Redesigning a nanobody against a bacterial single-stranded DNA-binding protein

The surface covered by this binder is built mostly from the target's strands, with a few loop residues at its rim. It mixes charged side chains, both acidic and basic, with smaller greasy and aromatic patches. The target is a single-stranded DNA-binding protein from bacteria, one of a family that coats and protects exposed DNA strands. The binder is a nanobody of 118 residues. Every structure and every change in binding described here comes from computation, not from the bench.

Target sequence: MARTLNKVMLIGNVGRDPEIRYTPSGVPVASIRLATNEYSRDSEGQLQEYTEWHSIVAWRQLAEMAERLIQQGTKLYVEGRIRSRSYEDSSGTKRTSYEIIADSIIVLSGRKDATAPGEQASDSAEESTGGDVPF
Starting binder sequence: QVQLVESGGGLVRPGGSLRLSCAASGSTSGISDMGWYRQAPGKQRELVARIFTNRGPRYADSVKGRFTISRDNAKNAVYLQMNSLKPEDTAVYYCNAGFWEQPTVDYWGQGTQVTVSS

Modelled complex:
């Protein structure tokens, strides 16, 4: 068998409520936008914050869990595998999307069904993030 | 590969009605759902209604009972009947189509303005 590894592990915050879709046979799939933040110094030594957006795909039971428990601001641990896919946009231009197919998702904070809001507020940062989330 | 064209927006008095239309063209066979989102100035784009090919419609709480989404499979079209319109419904309304095979890729129309004012 081939000796290869395709593994992604992320901790980040969800940028908007998950989108749930269904196959023709009714199998659920969820699309989740996850933000990770990094800090680096620019050529002048200034500390810069960089946000990377990740597209997470969750199938079946993970999709159902996402619908119940994940919302904008939820903090997640995600592990899975990266997959690139080609598509044509509405203007006919070929594009590549990079998706992380989730194998495991652990909700770390900010659960949709939580009734103890103090932890949600402190982990989610600012409410302005919704307008900046790439669709 | 998919293009969405909206129509039916306009100016209406509070309590009035409008019907939005959206037609999909191109490679439409993989569409799992179509729907409407709206965006008022300075606000986030929000879901209004979605309809799935194999499930019933879903609505935002703010429009339940007033708006009805429907689909015409022969025309690959989706419609939003908006009744009892309120000033807070004023926004640009966008048609959206999603695919189960590429759930992270959405297609959007260019939007149609709906204005509800005295």
């Amino acid at each position: 068998m081939a000796r290869t590894l395709n593994k992604v592990m992320l901790i980040g915050n969800v940028g908007r409520d998950p989108e749930i879709r269904y196959t023709p046979s009714g199998v659920p799939v969820a699309s989740i936008r996850l933000a990770t933040n990094e800090y680096s110094r620019d050529s002048e030594g200034q500390l810069q914050e960089y946000t990377e957006w990740h597209s997470i795909v969750a199938w079946r039971q993970l999709a159902e869990m996402a619908e119940r428990l994940i919302q904008q601001g939820t903090k997640l641990y995600v592990e899975g595998r990266i997959r690139s896919r080609s598509y044509e946009d509405s203007s006919g231009t070929k594009r590549t999307s990079y998706e992380i197919i989730a194998d495991s998702i652990i909700v770390l904070s900010g659960r949709k069904d939580a009734t103890a809001p103090g932890e949600q507020a402190s982990d989610s940062a600012e409410e302005s993030t919704g307008g900046d989330v790439p669709f | 590969q998919v293009q969405l064209v909206e129509s039916g927006g306009g100016l209406v008095r509070p309590g009035g009605s409008l019907r939005l239309s959206c037609a999909a063209s191109g490679s439409t066979s993989g569409i799992s759902d179509m729907g409407w989102y709206r965006q008022a100035p300075g606000k986030q784009r929000e879901l209004v209604a979605r309809i799935f090919t194999n499930r019933g419609p879903r609505y935002a709480d703010s429009v339940k009972g007033r708006f009805t989404i429907s689909r015409d499979n022969a025309k690959n079209a989706v419609y939003l009947q908006m009744n009892s319109l309120k000033p807070e419904d004023t926004a640009v309304y966008y048609c959206n189509a999603g695919f189960w095979e590429q759930p992270t890729v959405d297609y959007w129309g260019q939007g149609t303005q709906v204005t509800v004012s005295s």

Residues are numbered sequentially along each chain, not by an antibody scheme. In the starting design, the binder's third loop does much of the work. Its Trp100 packs on the target's Tyr22, Thr23, Pro24 and Trp59, while Pro103 rests on Val29 and Val57. Binder residues Asp33 and Asp106 both form salt bridges with the target's Arg21, and binder Arg58 forms one with Glu67. Each design below is compared with the incumbent, the best design so far; at first, that is the starting binder.

1. The first replacement is Phe52 to Leu, in the second loop. Phe52 packs on the target's Tyr22. Binding is evaluated computationally for this replacement, which is predicted to hurt it, so the incumbent stays. Leu52 still packs on Tyr22, but binder Arg50 loses its salt bridge with Glu19 and Tyr37 its hydrogen bond there. A likely reason is that leucine offers Tyr22 a smaller, non-aromatic surface.

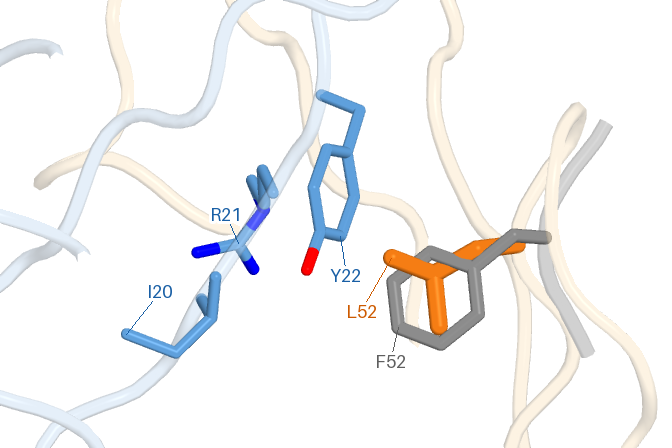
Phe52 to Leu, with the old side chain in gray, the new one in orange and the target's Ile20, Arg21 and Tyr22 in blue. Only one of the repeated predictions is pictured each time, with dashes for its possible hydrogen bonds; the text goes by what most predictions agree on, which may be fewer bonds.

2. Next comes Phe99 to Leu, in the third loop. Phe99 only grazes the target's Arg21. Regarding this replacement, the design is predicted to bind just like the incumbent, which is kept. Leu99 makes the same slight contact. Since the side chain has so little to do with the target, its exact shape probably matters little.

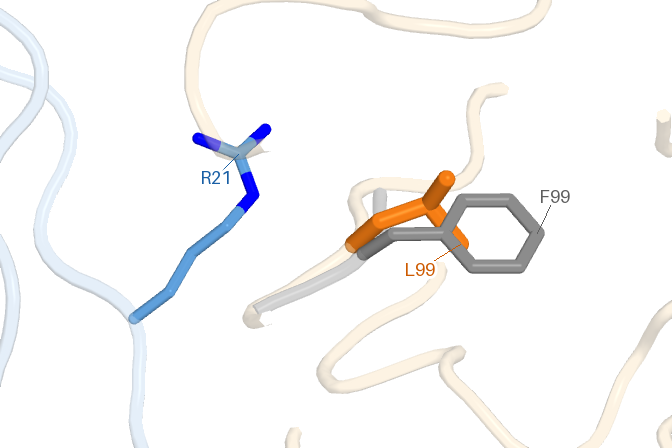
Phe99 to Leu, beside the target's Arg21.

3. This design carries Thr104 to Asn, also in the third loop. Thr104 packs on the target's Ser55 and Glu99 and hydrogen-bonds to Glu99. Summed up in a word, the predicted effect is neutral, and the incumbent remains. Asn104 keeps the bond to Glu99, adds one to Ser31 and still packs on Ser55. Both side chains are small and polar, which probably explains why they are interchangeable here.

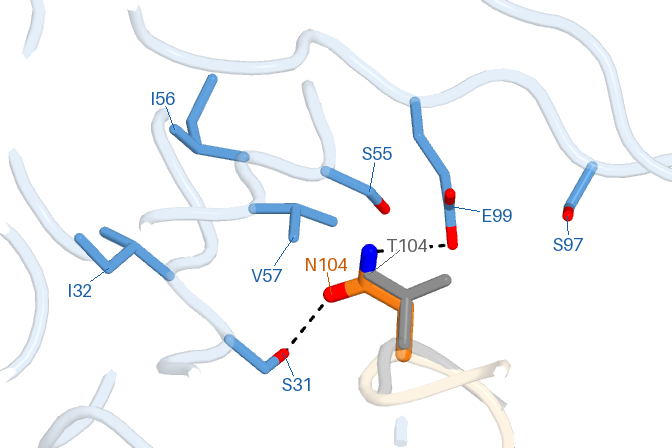
Thr104 to Asn, among the target's Ser31, Ile32, Ser55, Ile56, Val57, Ser97 and Glu99.

4. Here the replacement is Gly98 to Met, in the third loop. Gly98 has no side chain and scarcely meets the target's Arg21. In silico, affinity declines relative to the incumbent, which holds its place. Met98 does pack on Glu19 and Arg21, and several third-loop backbone groups gain bonds to Arg21, yet binder Asp33 loses its salt bridge with that arginine. The bulkier side chain may be crowding out a valuable charge pair.

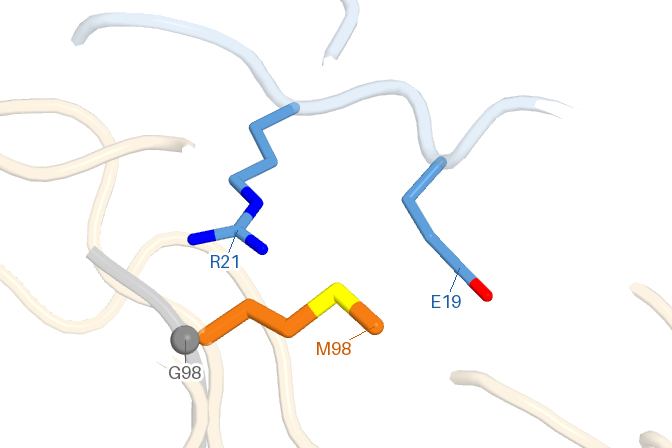
Gly98 to Met, beside the target's Glu19 and Arg21.

5. The replacement is Ser32 to Thr, in the first loop. Ser32 lightly touches the target's Arg21 and Tyr22. Predicted affinity for the target is reduced, and the incumbent is retained. Thr32 makes the same light contacts, while binder Asn54 loses its hydrogen bonds to the backbone of Thr23 and Pro24. Those losses may contribute, but the contacts do not show how one added methyl group would cause them.

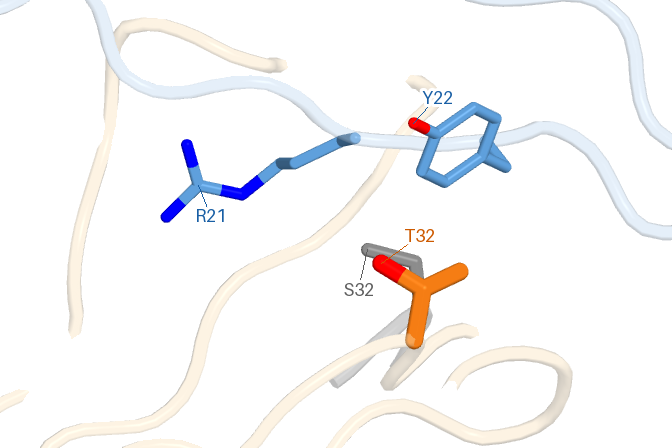
Ser32 to Thr, beside the target's Arg21 and Tyr22.

6. This design has Gln102 to Asn, in the third loop. Gln102 packs on the target's Arg85, and its side chain hydrogen-bonds to the backbone of Ser86. By prediction, the replacement neither helps nor hurts binding, so the incumbent is unchanged. The shorter Asn102 only brushes Arg85 and Tyr87 and gives up the bond to Ser86. The glutamine's contacts therefore seem to contribute little on balance.

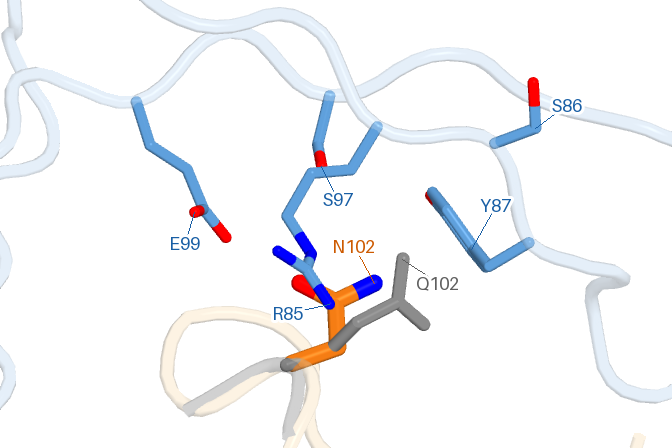
Gln102 to Asn, among the target's Arg85, Ser86, Tyr87, Ser97 and Glu99.

7. Now Pro103 is replaced: Pro103 to Lys, in the third loop. The proline packs on the target's Val29 and Val57, and its backbone hydrogen-bonds to Arg21 and Ser31. The design is predicted to bind the target far more loosely, and the incumbent stands. The model finds no placement reliable enough to describe new contacts. A long, charged side chain is probably a poor match for the two valines.

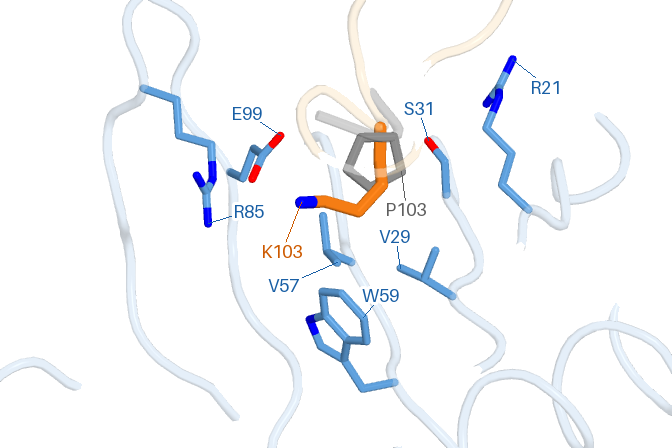
Pro103 to Lys, among the target's Arg21, Val29, Ser31, Val57, Trp59, Arg85 and Glu99.

8. The same position is changed again, this time Pro103 to Gly. The incumbent's proline still has the valine packing and backbone bonds just described. In a word, the prediction is much worse, and the incumbent is kept. Again, no trustworthy placement emerges, so the new contacts are unknown. Glycine has no side chain to cover the valines, which is one plausible reason; its extra flexibility may be another.

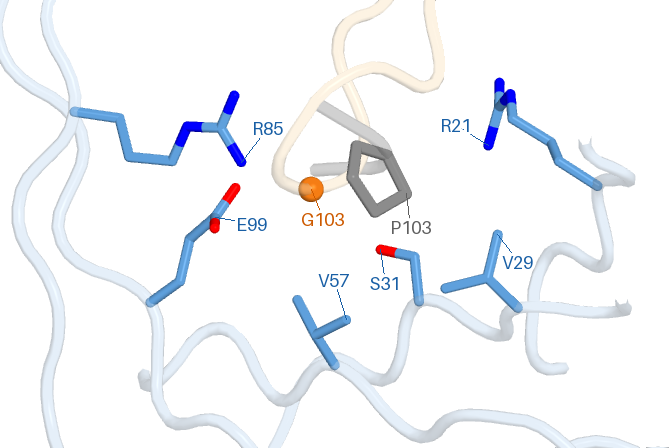
Pro103 to Gly, laid onto the earlier design's pose, among the target's Arg21, Val29, Ser31, Val57, Arg85 and Glu99.

9. Two replacements come together: Asp33 to Glu, in the first loop, and Phe99 to Glu, in the third. Asp33 forms a salt bridge with the target's Arg21, which Phe99 merely grazes. In silico, affinity falls far below the incumbent's, and the incumbent stays. The predicted position is too uncertain to read contacts from. Added negative charge near the target's Glu19 may be unfavorable, but this design cannot say which replacement does the harm.

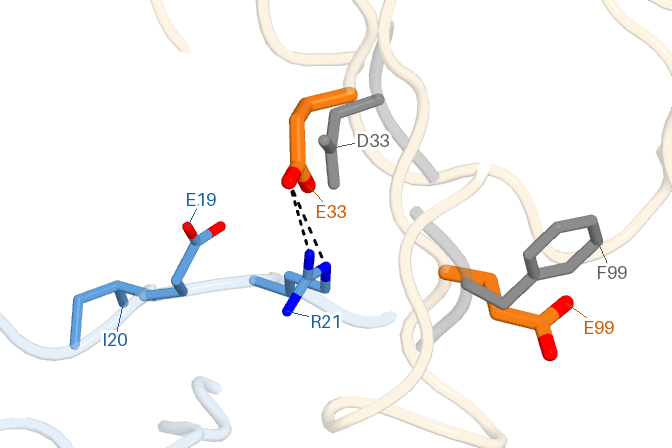
Asp33 to Glu and Phe99 to Glu, beside the target's Glu19, Ile20 and Arg21.

10. The second loop is revisited with Phe52 to Trp. In the incumbent, Phe52 packs on the target's Tyr22. Predicted affinity for the target is improved, and this design becomes the new incumbent. Trp52 keeps the packing on Tyr22 and adds a side-chain hydrogen bond to the backbone of Ile20; nearby, binder Ser32 now contacts Arg21 and Tyr22. Tryptophan's larger aromatic surface and its ability to hydrogen-bond probably both suit this spot.

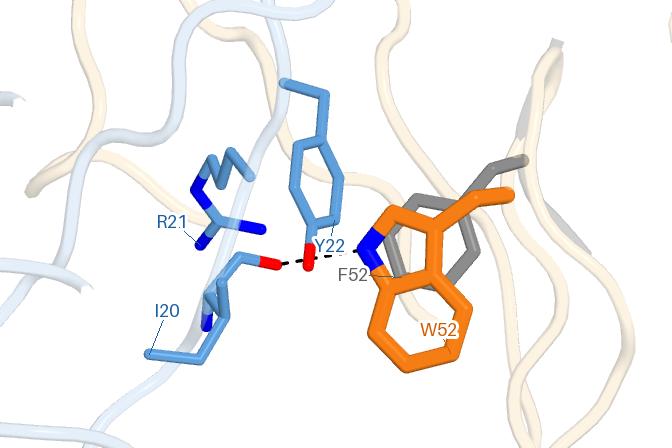
Phe52 to Trp, beside the target's Ile20, Arg21 and Tyr22.

11. With Trp52 in place, the replacement is Tyr107 to Trp, in the third loop. Tyr107 packs on the target's Asp89 and Ser90, and its side chain hydrogen-bonds to the backbone of Glu88. Predicted binding is neither helped nor hurt, so the incumbent carries on. Trp107 packs on Ser90 alone. Its larger aromatic surface may offset the lost hydrogen bond, though the contacts do not prove it.

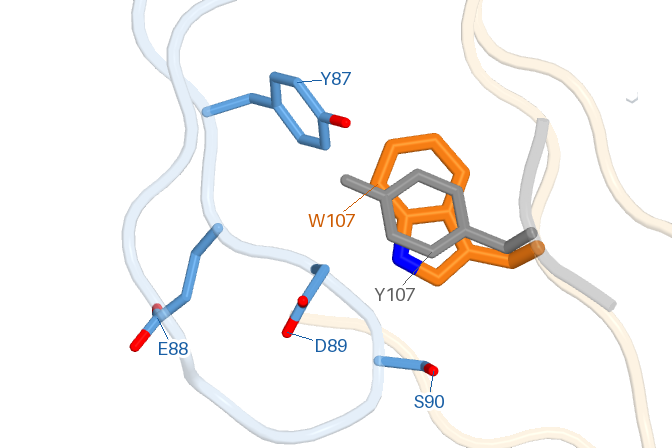
Tyr107 to Trp, among the target's Tyr87, Glu88, Asp89 and Ser90.

12. This design pairs Gly98 to Glu with Tyr107 to Phe. Gly98 scarcely meets the target's Arg21, while Tyr107 bonds to the backbone of Glu88 and packs on Asp89 and Ser90. The pair is predicted to bind much more loosely, and the incumbent is untouched. Glu98 forms a salt bridge with Arg21 but sits near the like-charged Glu19, and Asp33 loses its own bridge to Arg21. Phe107 packs only on Asp89. Charge repulsion is a likely factor, but the two replacements' shares cannot be separated.

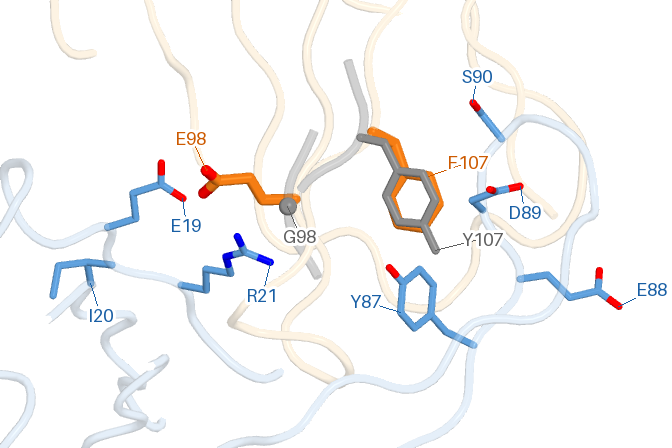
Gly98 to Glu and Tyr107 to Phe, among the target's Glu19, Ile20, Arg21, Tyr87, Glu88, Asp89 and Ser90.

13. Phe99 to Asp is tried alone. As before, Phe99 only skims the target's Arg21. The word for this one is neutral, again as a prediction, and the incumbent remains. Asp99 touches Arg21 just as lightly, although Ser32 loses its contacts with Arg21 and Tyr22. The position probably lies too far from the main contacts for its side chain to count for much.

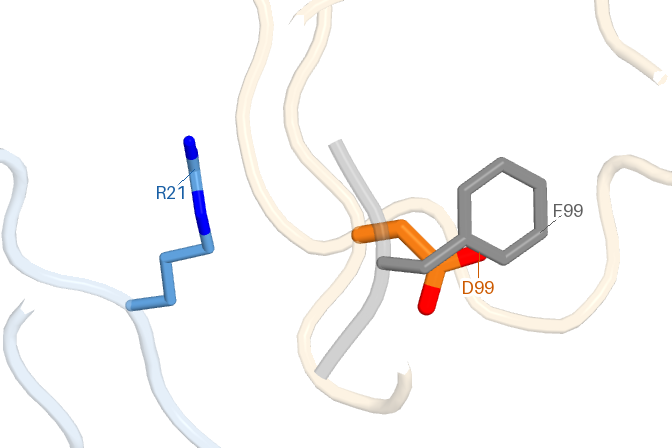
Phe99 to Asp, beside the target's Arg21.

14. Asp33 to Glu is also tried alone. Asp33 holds a salt bridge with the target's Arg21. In silico, this variant's affinity declines relative to the incumbent, which is kept. Glu33 preserves the salt bridge and packs on Arg21, but it now lies close to the like-charged Glu19, and Ser32 again loses its contacts. The longer acid may be reaching into unwelcome negative charge.

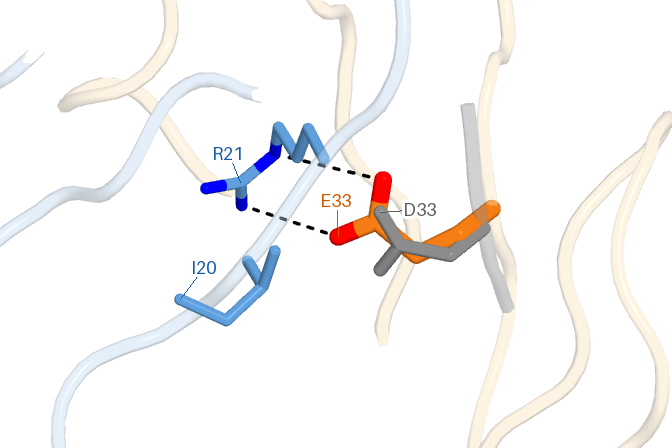
Asp33 to Glu, beside the target's Ile20 and Arg21.

15. The replacement is Asp106 to Asn, in the third loop. Asp106 forms a salt bridge with the target's Arg21 but has Glu19, a like charge, close by. Predicted affinity for the target is improved, and the design becomes the incumbent, now with Trp52 and Asn106. Asn106 hydrogen-bonds to both Glu19 and Arg21, although Arg50 and Tyr37 lose their contacts with Glu19. Removing the repulsion with Glu19 probably outweighs giving up the salt bridge.

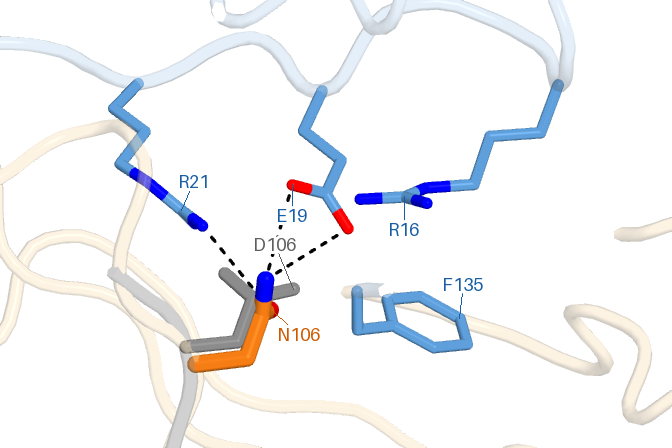
Asp106 to Asn, among the target's Arg16, Glu19, Arg21 and Phe135.

16. Two third-loop replacements are combined: Asn96 to Met and Gln102 to Tyr. Asn96 has no steady contact with the target, and Gln102 lightly touches Arg85 and Tyr87. Binding is predicted to be helped, and the pair is carried forward. Tyr102 packs on Arg85 and Tyr87, while Met96 only grazes Arg21; Tyr37 regains its bond to Glu19. Tyrosine's broad aromatic face is a plausible source of the gain, but neither replacement is tested alone.

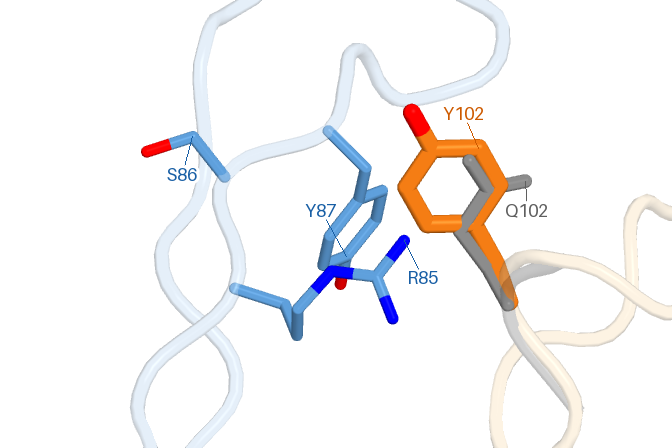
Gln102 to Tyr, beside the target's Arg85, Ser86 and Tyr87.

The last incumbent is the best design overall. It differs from the start by Phe52 to Trp, Asp106 to Asn, Asn96 to Met and Gln102 to Tyr, and is predicted to bind far better than the starting binder.

Final binder sequence: QVQLVESGGGLVRPGGSLRLSCAASGSTSGISDMGWYRQAPGKQRELVARIWTNRGPRYADSVKGRFTISRDNAKNAVYLQMNSLKPEDTAVYYCMAGFWEYPTVNYWGQGTQVTVSS

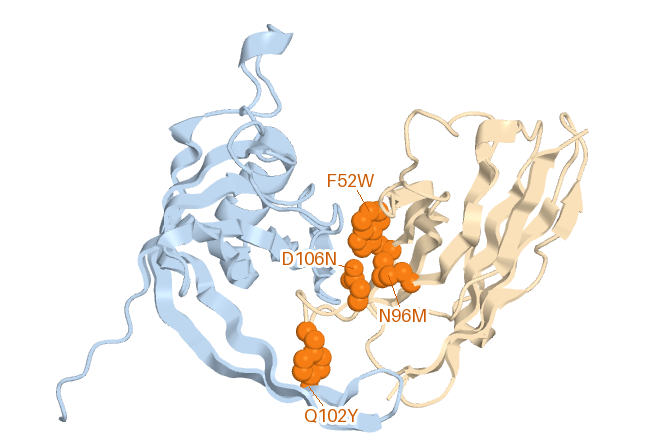
The whole final complex, with the target in pale blue, the binder in pale orange and the side chains that differ from the start as orange spheres.

What this target wants from a binder, as far as the predictions go, is a close fit to its strands and careful handling of charge around Glu19 and Arg21. At position 52, they favor a large aromatic side chain against Tyr22: tryptophan over phenylalanine, and phenylalanine over leucine. At 103, they strongly favor proline over the lysine and glycine tried, beside Val29 and Val57.

Around Arg21, a negative charge is not automatically useful, because Glu19 is close. The predictions favor a short aspartate at 33 and a neutral, polar asparagine at 106. They favor leaving 98 as glycine: methionine is worse there, and glutamate is much worse in a pair that also changes 107. Serine is preferred to threonine at 32, for reasons the contacts leave unclear.

Other positions are more forgiving. Threonine and asparagine are equivalent at 104, as are tyrosine and tryptophan at 107. Position 99 accepts leucine or aspartate; glutamate there has been seen only alongside a harmful change at 33. At 102, asparagine matches glutamine, while tyrosine appears in a better design together with methionine at 96, so the credit remains shared. Trp100 and Arg58 keep their main contacts from start to finish, but no replacement tests them. Conserving them is a cautious choice, not a demonstrated need.